The target is dehydrogenase/reductase SDR family member 6 from Ixodidae.

Target sequence: MLQASVTDGAIVNVSSRAANDCLTGFSVYSACKAAVVSFTRCMAAELAKRHIRCNAVLPGLTETPPVLRMGDQRRNALCATIPVGRLASTREIAQVVAFLCSPESSYVVGAAWVVAGGKQ

Starting binder: MLVLVNLKGNELIREVVEALLDEDPSVIVLVVEDSEEFDDLNRDVRELARRRGIRVRVVRYRR

Predicted complex (target, then binder):
């Protein structure tokens, strides 16, 4: 789509996921997730006839500077809640975003993908 | 044309830009939340894209 199509395009909404919302508060994470999903679906439906795909990525716990500053004990406790047993790398998240922007995902429209190592 | 909304961190955005550049796009548009790190991010992203000969625009969004 980026190079092989006329003026086609792709939008990826990357939702901030506050890793601690479920640990320290109730529903805020769920509300934010639901809002991103709904917004993405509406945008996708409105833009599809203009050949613009719109999708969302909702990353789980990812090795970013704030997470790396948590100290080992807290990070290990968080890793234990993740089915694959580790944090995502920033590269792993970036590859999903790039795939959703590429022509290889030409039929992916209005998706909201949780990319969290099995954690919901 | 690519439009990204990001709430965090120069390292994730840099990795996203590098991955997008491998797709050889005609243009990348990033929409990022304004932050103290914006000038550093903008400079880093422009340099990455310049090395590949790809146009990039970084648009600052405020809440």
């Amino acid at each position: 789509m980026l190079q092989a199509s006329v003026t086609d395009g792709a939008i990826v909404n990357v939702s901030s996921r506050a890793a601690n919302d479920c640990l320290t508060g109730f529903s805020v994470y769920s509300a934010c997730k639901a809002a991103v999903v709904s917004f993405t679906r509406c945008m996708a439906a409105e833009l599809a006839k203009r050949h613009i795909r719109c999708n969302a990525v909702l990353p789980g716990l990812t090795e970013t500077p704030p997470v790396l500053r948590m100290g080992d004990q807290r990070r290990n406790a968080l890793c234990a809640t993740i089915p694959v047993g580790r944090l995502a790398s920033t590269r792993e998240i970036a590859q999903v975003v790039a795939f959703l922007c590429s022509p290889e995902s030409s039929y992916v429209v209005g998706a909201a993908w949780v990319v969290a190592g099995g954690k919901q | 044309m690519l439009v990204l909304v990001n709430l965090k961190g120069n390292e994730l955005i840099r990795e996203v830009v590098e991955a997008l550049l491998d797709e050889d796009p005609s243009v990348i548009v990033l929409v990022v939340e304004d932050s103290e790190e914006f000038d550093d991010l903008n400079r880093d992203v422009r340099e990455l894209a310049r090395r590949r000969g790809i146009r990039v625009r970084v648009v600052r969004y405020r809440r």

All structures and binding effects described here are model predictions, and none was measured experimentally.

## Variant 1

L12H+E15Q was strongly disfavored by the calculation relative to the starting design, the first reference. In the binder's first helix, Leu12 had packed against target Thr90 and Ile93, while Glu15 lay against Thr90 and formed a salt bridge with target Arg91. The variant could not be placed reliably on the target. Making the leucine polar and neutralizing the glutamate could each have contributed.

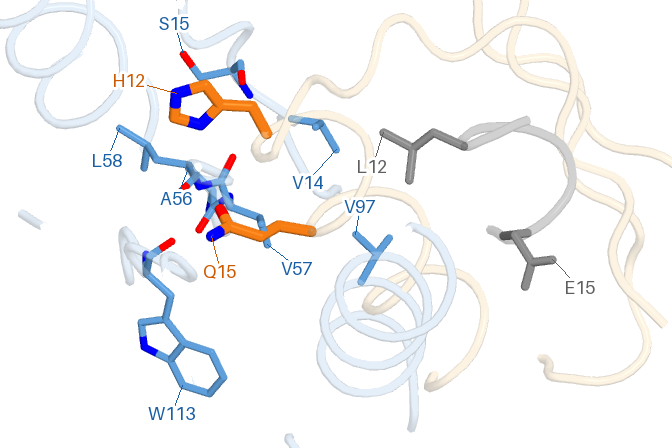
L12H+E15Q overlaid on the reference pose near target Val14, Val57 and Val97, with old side chains gray, new ones orange and target residues blue. These views use one predicted model apiece and draw its polar contacts as dashes; a bond that most other predictions lack is treated as absent in the text.

## Variant 2

The calculation strongly disfavored M1K+V16M+D24T+P25F. Binder Met1 had made a backbone hydrogen bond to target Ala10, and Val16, in the helix, had rested on target Ala94 and Val97. Loop residues Asp24 and Pro25 had no lasting contact. No convincing complex emerged. A longer side chain at 16 may have crowded the helices, although the other mutations could equally have been responsible.

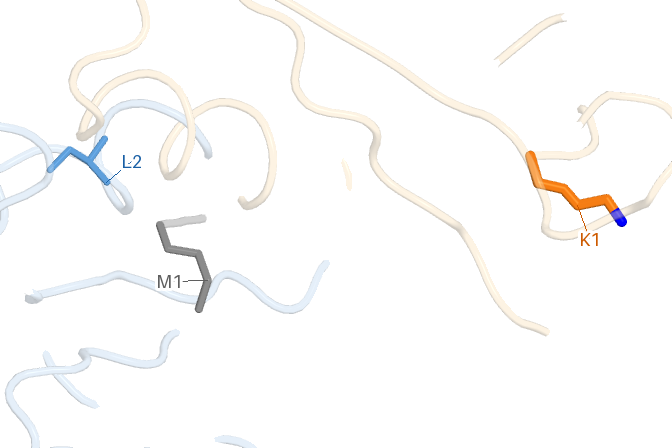
M1K overlaid on the reference pose, beside target Leu2.

## Variant 3

L12F+A19S, both in the first helix, was disfavored. Binder Phe12 kept the contacts with target Thr90 and Ile93 and also reached Val14. Ser19, however, only grazed target Ala94, on which the alanine had packed, and its neighbors. Binder Glu15 gained a hydrogen bond to target Thr90 but lost its salt bridge. The ring evidently found room, so the cost may have come from the polar serine or a small adjustment of the helix.

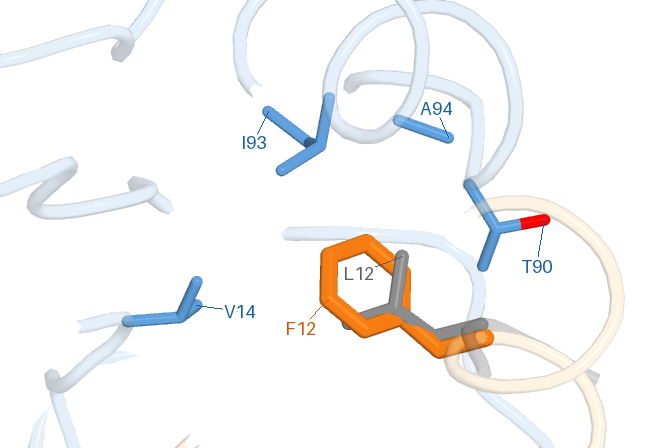
L12F with target Val14, Thr90, Ile93 and Ala94.

## Variant 4

Two mutations in the binder's first strand, L4N+K8V, were disfavored by the calculation. Leu4 had brushed target Val12 and Val97, whereas Asn4 brushed only Val12. At position 8, a marginal contact moved from target Ser16 to Val14. The salt bridge from binder Glu15 also disappeared. Asparagine is a poor match for valines, but such faint contacts offered only a partial explanation.

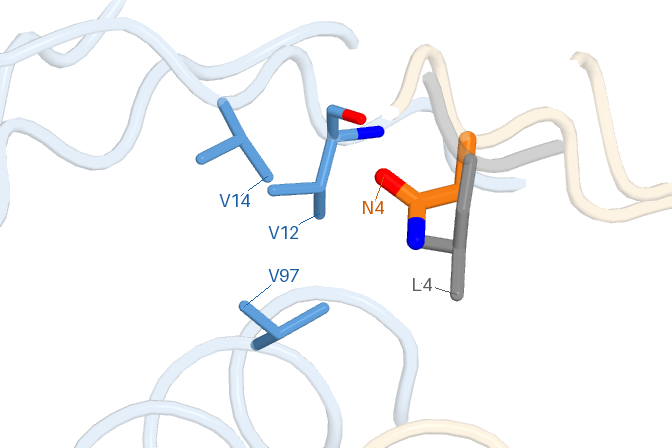
L4N with target Val12, Val14 and Val97.

## Variant 5

L4I+E15K was disfavored against the reference. In the binder strand, Ile4 engaged more closely than the leucine had, packing on target Ile11 and making a backbone hydrogen bond to Val12. In the helix, Lys15 still lay against target Thr90 but no longer met Arg91. Putting a positive charge near that arginine plausibly outweighed any benefit along the strand.

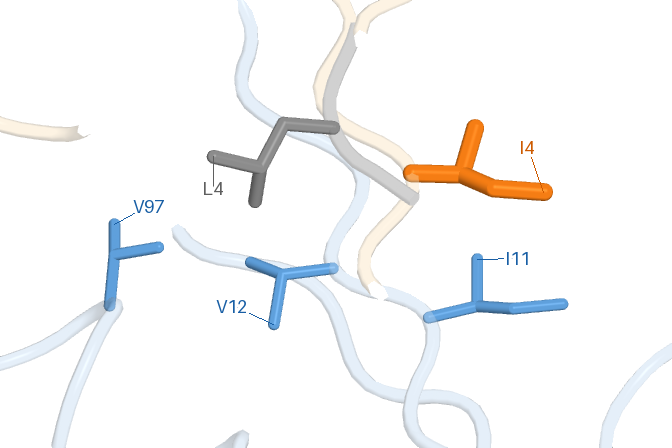
L4I with target Ile11, Val12 and Val97.

## Variant 6

With L20F+E23W, the variant was strongly disfavored. Toward the end of the binder's first helix, Leu20 had packed on target Ala98 and Cys101, and Glu23 on Ser102. The calculation found no dependable binding arrangement. Small target residues let a helix approach closely, and two aromatic side chains may have been too bulky for that spacing.

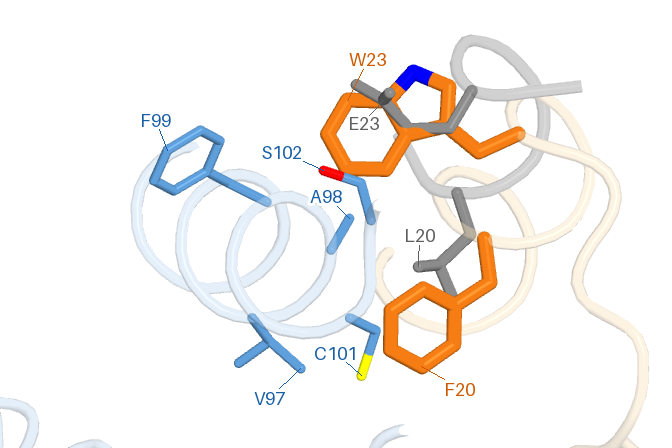
L20F+E23W with target Val97, Ala98, Phe99, Cys101 and Ser102.

## Variant 7

The calculation disfavored K8H+E18W. On the binder strand, His8 replaced a glancing contact with target Ser16 by a hydrogen bond to the backbone of Val14. On the helix, Trp18 lost the glutamate's slight contact with target Arg91. Binder Asn6 and Glu11 gained packing on target Asn13 and Thr64, respectively, while the Glu15 salt bridge broke. The added contacts brought no net benefit, perhaps because the interactions around Arg91 were lost.

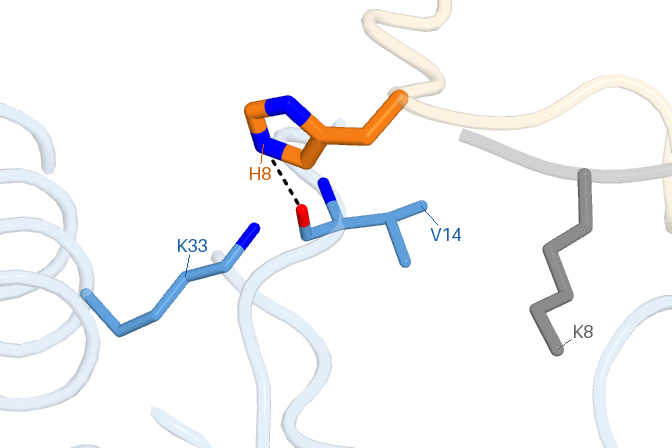
K8H near target Val14 and Lys33, with the reference binder overlaid on the new pose.

## Variant 8

L12G+E15A was strongly disfavored by the calculation. It cut back the binder side chains that had covered target Thr90, Ile93 and Arg91, and no reliable pose remained. Glycine offers no side chain for packing and also tends to destabilize helices. Together with variant 1, this suggested a need for a hydrophobic residue at 12, although position 15 changed both times.

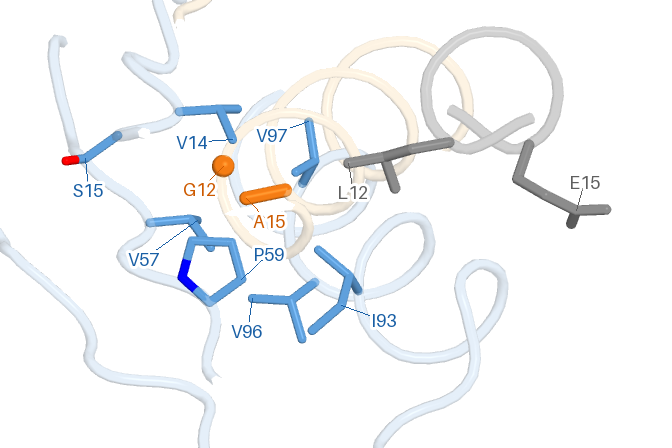
L12G+E15A overlaid on the reference pose near target Val14, Val57, Ile93 and Val97.

## Variant 9

The combination L4I+L7Y+E23Q+D24H was strongly disfavored. Binder strand residues Leu4 and Leu7 had made only light contacts, the first with target Val12 and Val97, the second with Ser16. Binder Glu23 had packed on target Ser102, and the adjacent Asp24 had no steady partner. The variant's position on the target was left uncertain. Since Ile4 had allowed a defined complex in variant 5, it was unlikely to be the sole cause.

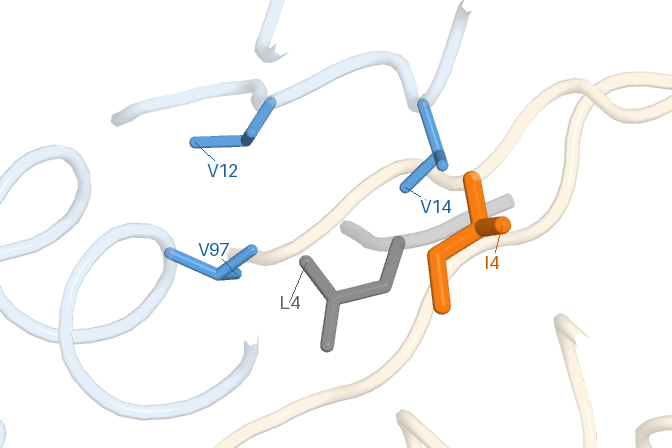
L4I with target Val12, Val14 and Val97.

## Variant 10

L2P+E15P was strongly favored by the calculation and became the reference. Binder Leu2, in the N-terminal loop, had packed on target Cys101. Pro2 instead lay against target Asp8 and made a backbone hydrogen bond to Ala10. In the helix, Pro15 kept the packing on target Thr90 but gave up Arg91, and binder Glu11 gained contact with target Thr64.

The binder's first strand now paired in a different register. Leu4 hydrogen-bonded to the backbone of target Ala10 and Val12, and Asn6 to that of Val12 and Val14, while binder Val3 took over Cys101. Proline restricts the backbone and is often tolerated near the start of a helix, so either mutation might have stabilized this arrangement. The longer strand pairing was a plausible source of the gain, and the salt bridge proved dispensable here.

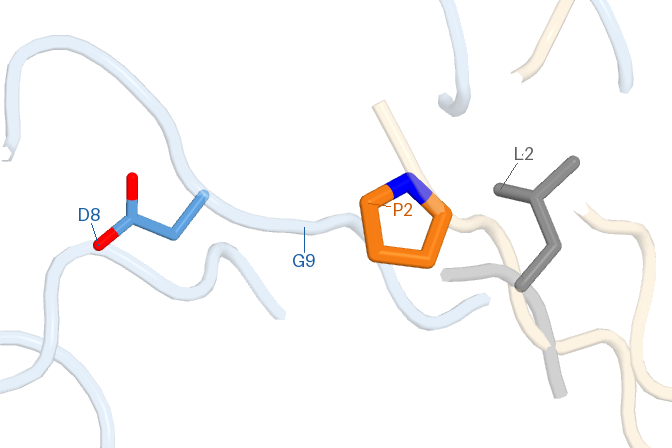
L2P beside target Asp8 and Gly9, with the previous binder overlaid on the new pose.

## Variant 11

Against the two-proline reference, E11G+A19V was strongly disfavored. In the loop before the binder helix, Gly11 only skimmed target Thr64, Pro65 and Thr90, where the glutamate had packed on Thr64. Val19 spread beyond target Ala94 onto Arg91, Gln95 and Ala98, but binder Glu23 lost target Ser102. The branched valine may have propped the helix away from the target, and the glycine may have loosened the loop.

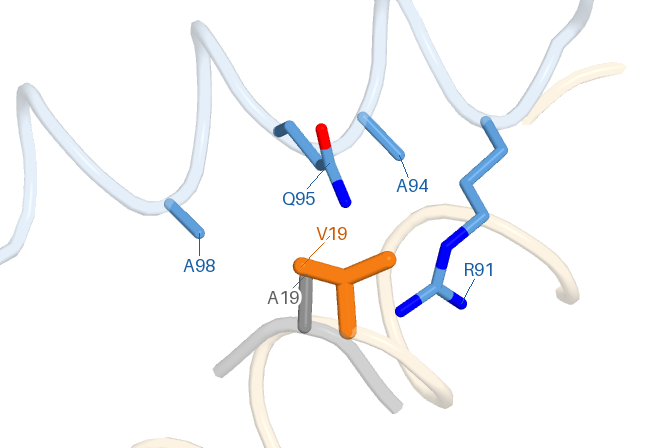
A19V with target Arg91, Ala94, Gln95 and Ala98.

## Variant 12

V27S+R62A was neither favored nor disfavored, and the reference stayed. Position 27, in the binder's second strand, and position 62, in its C-terminal loop, had no steady contact with the target before or after mutation. The neutral result fitted their lying outside the interface.

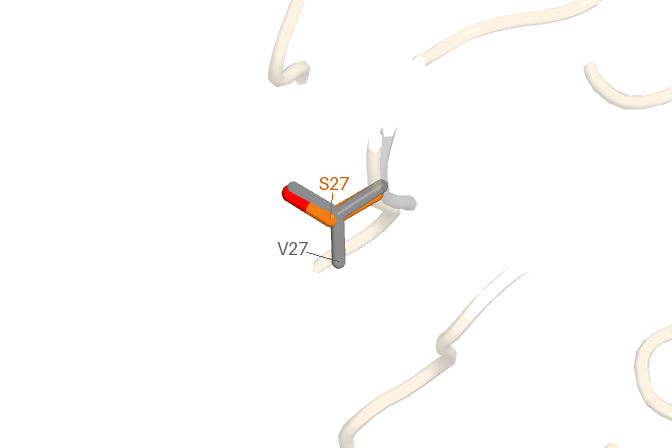
V27S, with no target residue close enough to be shown.

## Variant 13

The calculation strongly disfavored P2Y+V5M+N6Y+L7M, which altered the binder's N-terminal loop and first strand. Tyr2 lost the proline's hydrogen bond to target Ala10 and its close packing on Asp8. Met5 still packed on target Val97. Tyr6 preserved the backbone bonds to target Val12 and Val14 but lost the packing on Asn13, and Met7 held Val14 more loosely than the leucine had. Retaining part of the backbone pairing was apparently insufficient when the fit around it deteriorated.

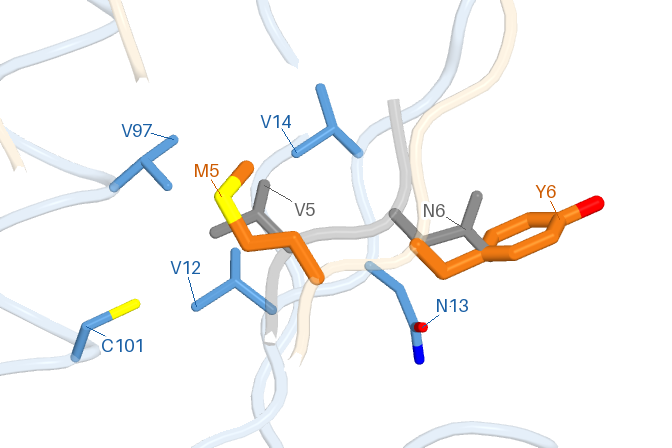
V5M+N6Y with target Val12, Asn13, Val14, Val97 and Cys101.

## Variant 14

P2K+L4Y+E11D+L20M was strongly disfavored by the calculation. Binder Pro2 and Leu4 had secured the strand along target Ala10 to Val12, loop residue Glu11 had met target Thr64, and Leu20 had seated the helix on target Ala98 and Cys101. No trustworthy pose was obtained. With strand, loop and helix all altered at once, the loss could not be assigned to one mutation.

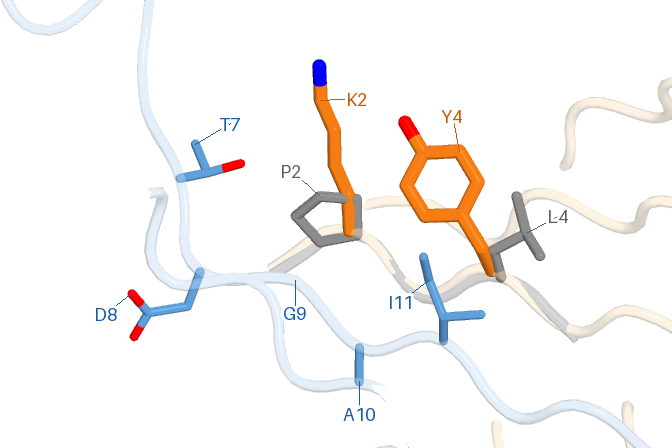
P2K+L4Y with target residues Thr7 to Ile11.

## Variant 15

V3M+E11D+R14I+V56A was favored, and all four mutations were carried forward in the new reference. Binder Met3 packed on target Cys101, as the valine had. The shorter Asp11 kept target Thr64 and added Pro65, suggesting a closer fit of the binder loop. Positions 14, in the first helix, and 56, in the third strand, stayed clear of the target, while binder Val16 lost its packing on target Val97. Asp11 offered the most visible explanation, but it was never tested alone and had also been present in variant 14.

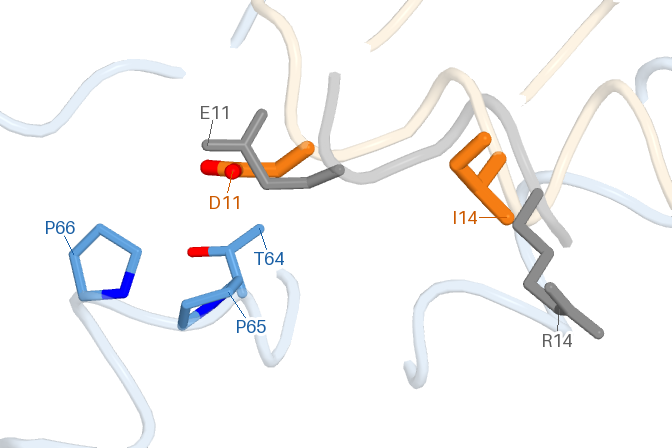
E11D+R14I with target Thr64, Pro65 and Pro66.

## Variant 16

M1I+P2A+N6R+A19V was strongly disfavored against this reference. The binder shifted on the target, and none of the mutated residues kept a steady contact. Gone were the packing of Met1 on target Gly9 and Ser102, the bond from Pro2 to target Ala10, the pairing of Asn6 with target Val12 to Val14, and the packing of Ala19 on target Ala94. Binder Glu23 also left Ser102. Disturbing both the strand and the helix probably cost the binder its original seat.

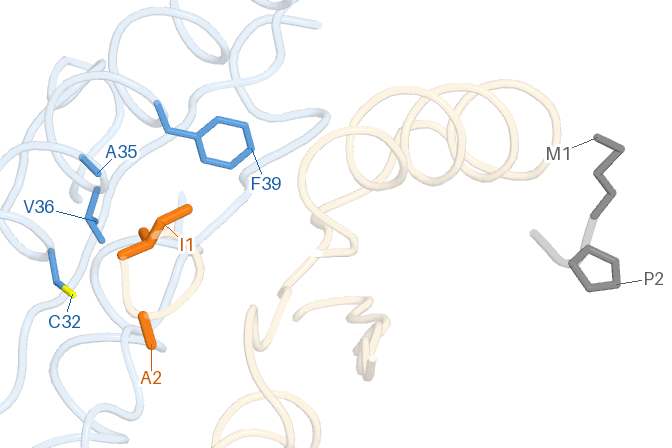
M1I+P2A near target Cys32, Ala35, Val36 and Phe39, with the reference binder overlaid on the new pose.

## Variant 17

The calculation strongly disfavored D34P+V58L. Neither binder Asp34, in a loop, nor Val58, in the third strand, had been in steady contact with the target, yet the variant had no well-defined pose. Interface contacts did not explain this. A constrained loop or altered internal packing may have disturbed the binder's own fold.

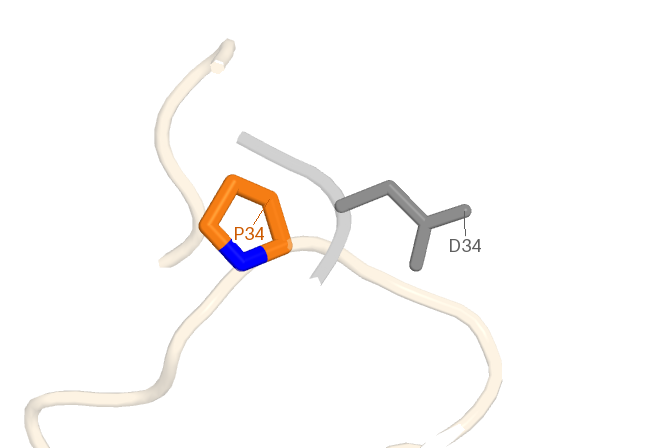
D34P overlaid on the reference pose, with no target residue close enough to be shown.

## Variant 18

I13A+V17F was strongly disfavored. Both positions lay in the binder's first helix without steady target contacts, and the variant could not be positioned with confidence. Their spacing put them on the same helical face, probably toward the binder's core. A cavity at 13 or excess bulk at 17 could have displaced the neighboring interface residues.

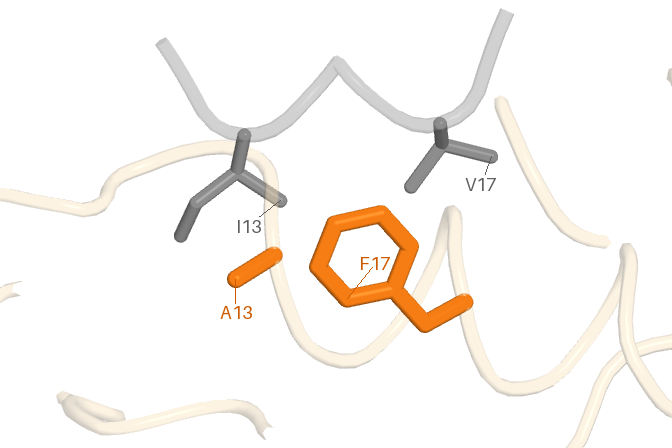
I13A+V17F overlaid on the reference pose, with no target residue close enough to be shown.

## What the target wants

The best design was variant 15, carrying L2P+V3M+E11D+R14I+E15P+V56A. It was strongly favored over the starting design, and its interface was predicted with confidence.

Final binder: MPMLVNLKGNDLIIPVVEALLDEDPSVIVLVVEDSEEFDDLNRDVRELARRRGIRARVVRYRR

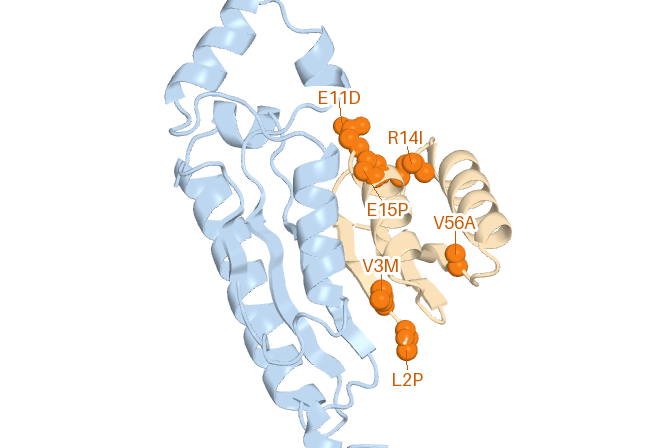
The final complex, with the target pale blue, the binder pale orange and side chains that differ from the start as orange spheres.

The predictions favored a binder that laid a strand along target Ala10 to Val14 and a helix across target Thr90 to Ser102. Binder Pro2, Leu4 and Asn6 supplied the backbone hydrogen bonds. Hydrophobic side chains at 3, 4, 5 and 7 covered target Cys101, Ile11, Val97 and Val14, respectively. Binder Met1 and Lys8 flanked this stretch, and the short, acidic Asp11 fitted against target Thr64 and Pro65.

On the helix, the preferred design used Leu12 against target Thr90 and Ile93, Pro15 against Thr90, compact Val16 and Ala19 against Ala94, Leu20 against Ala98 and Cys101, and Glu23 against Ser102. It needed no salt bridge to target Arg91.

The predictions argued against replacing Pro2 or Asn6, putting glycine at 11 or 12, making position 12 polar, changing Ala19 to serine or valine, and adding aromatic bulk at 20 and 23. Each of these was tested alongside other mutations, so they are cautions rather than isolated effects. The calculation also tended to favor preserving the supporting residues at 13, 17, 34 and 58, even though they made no steady contact with the target.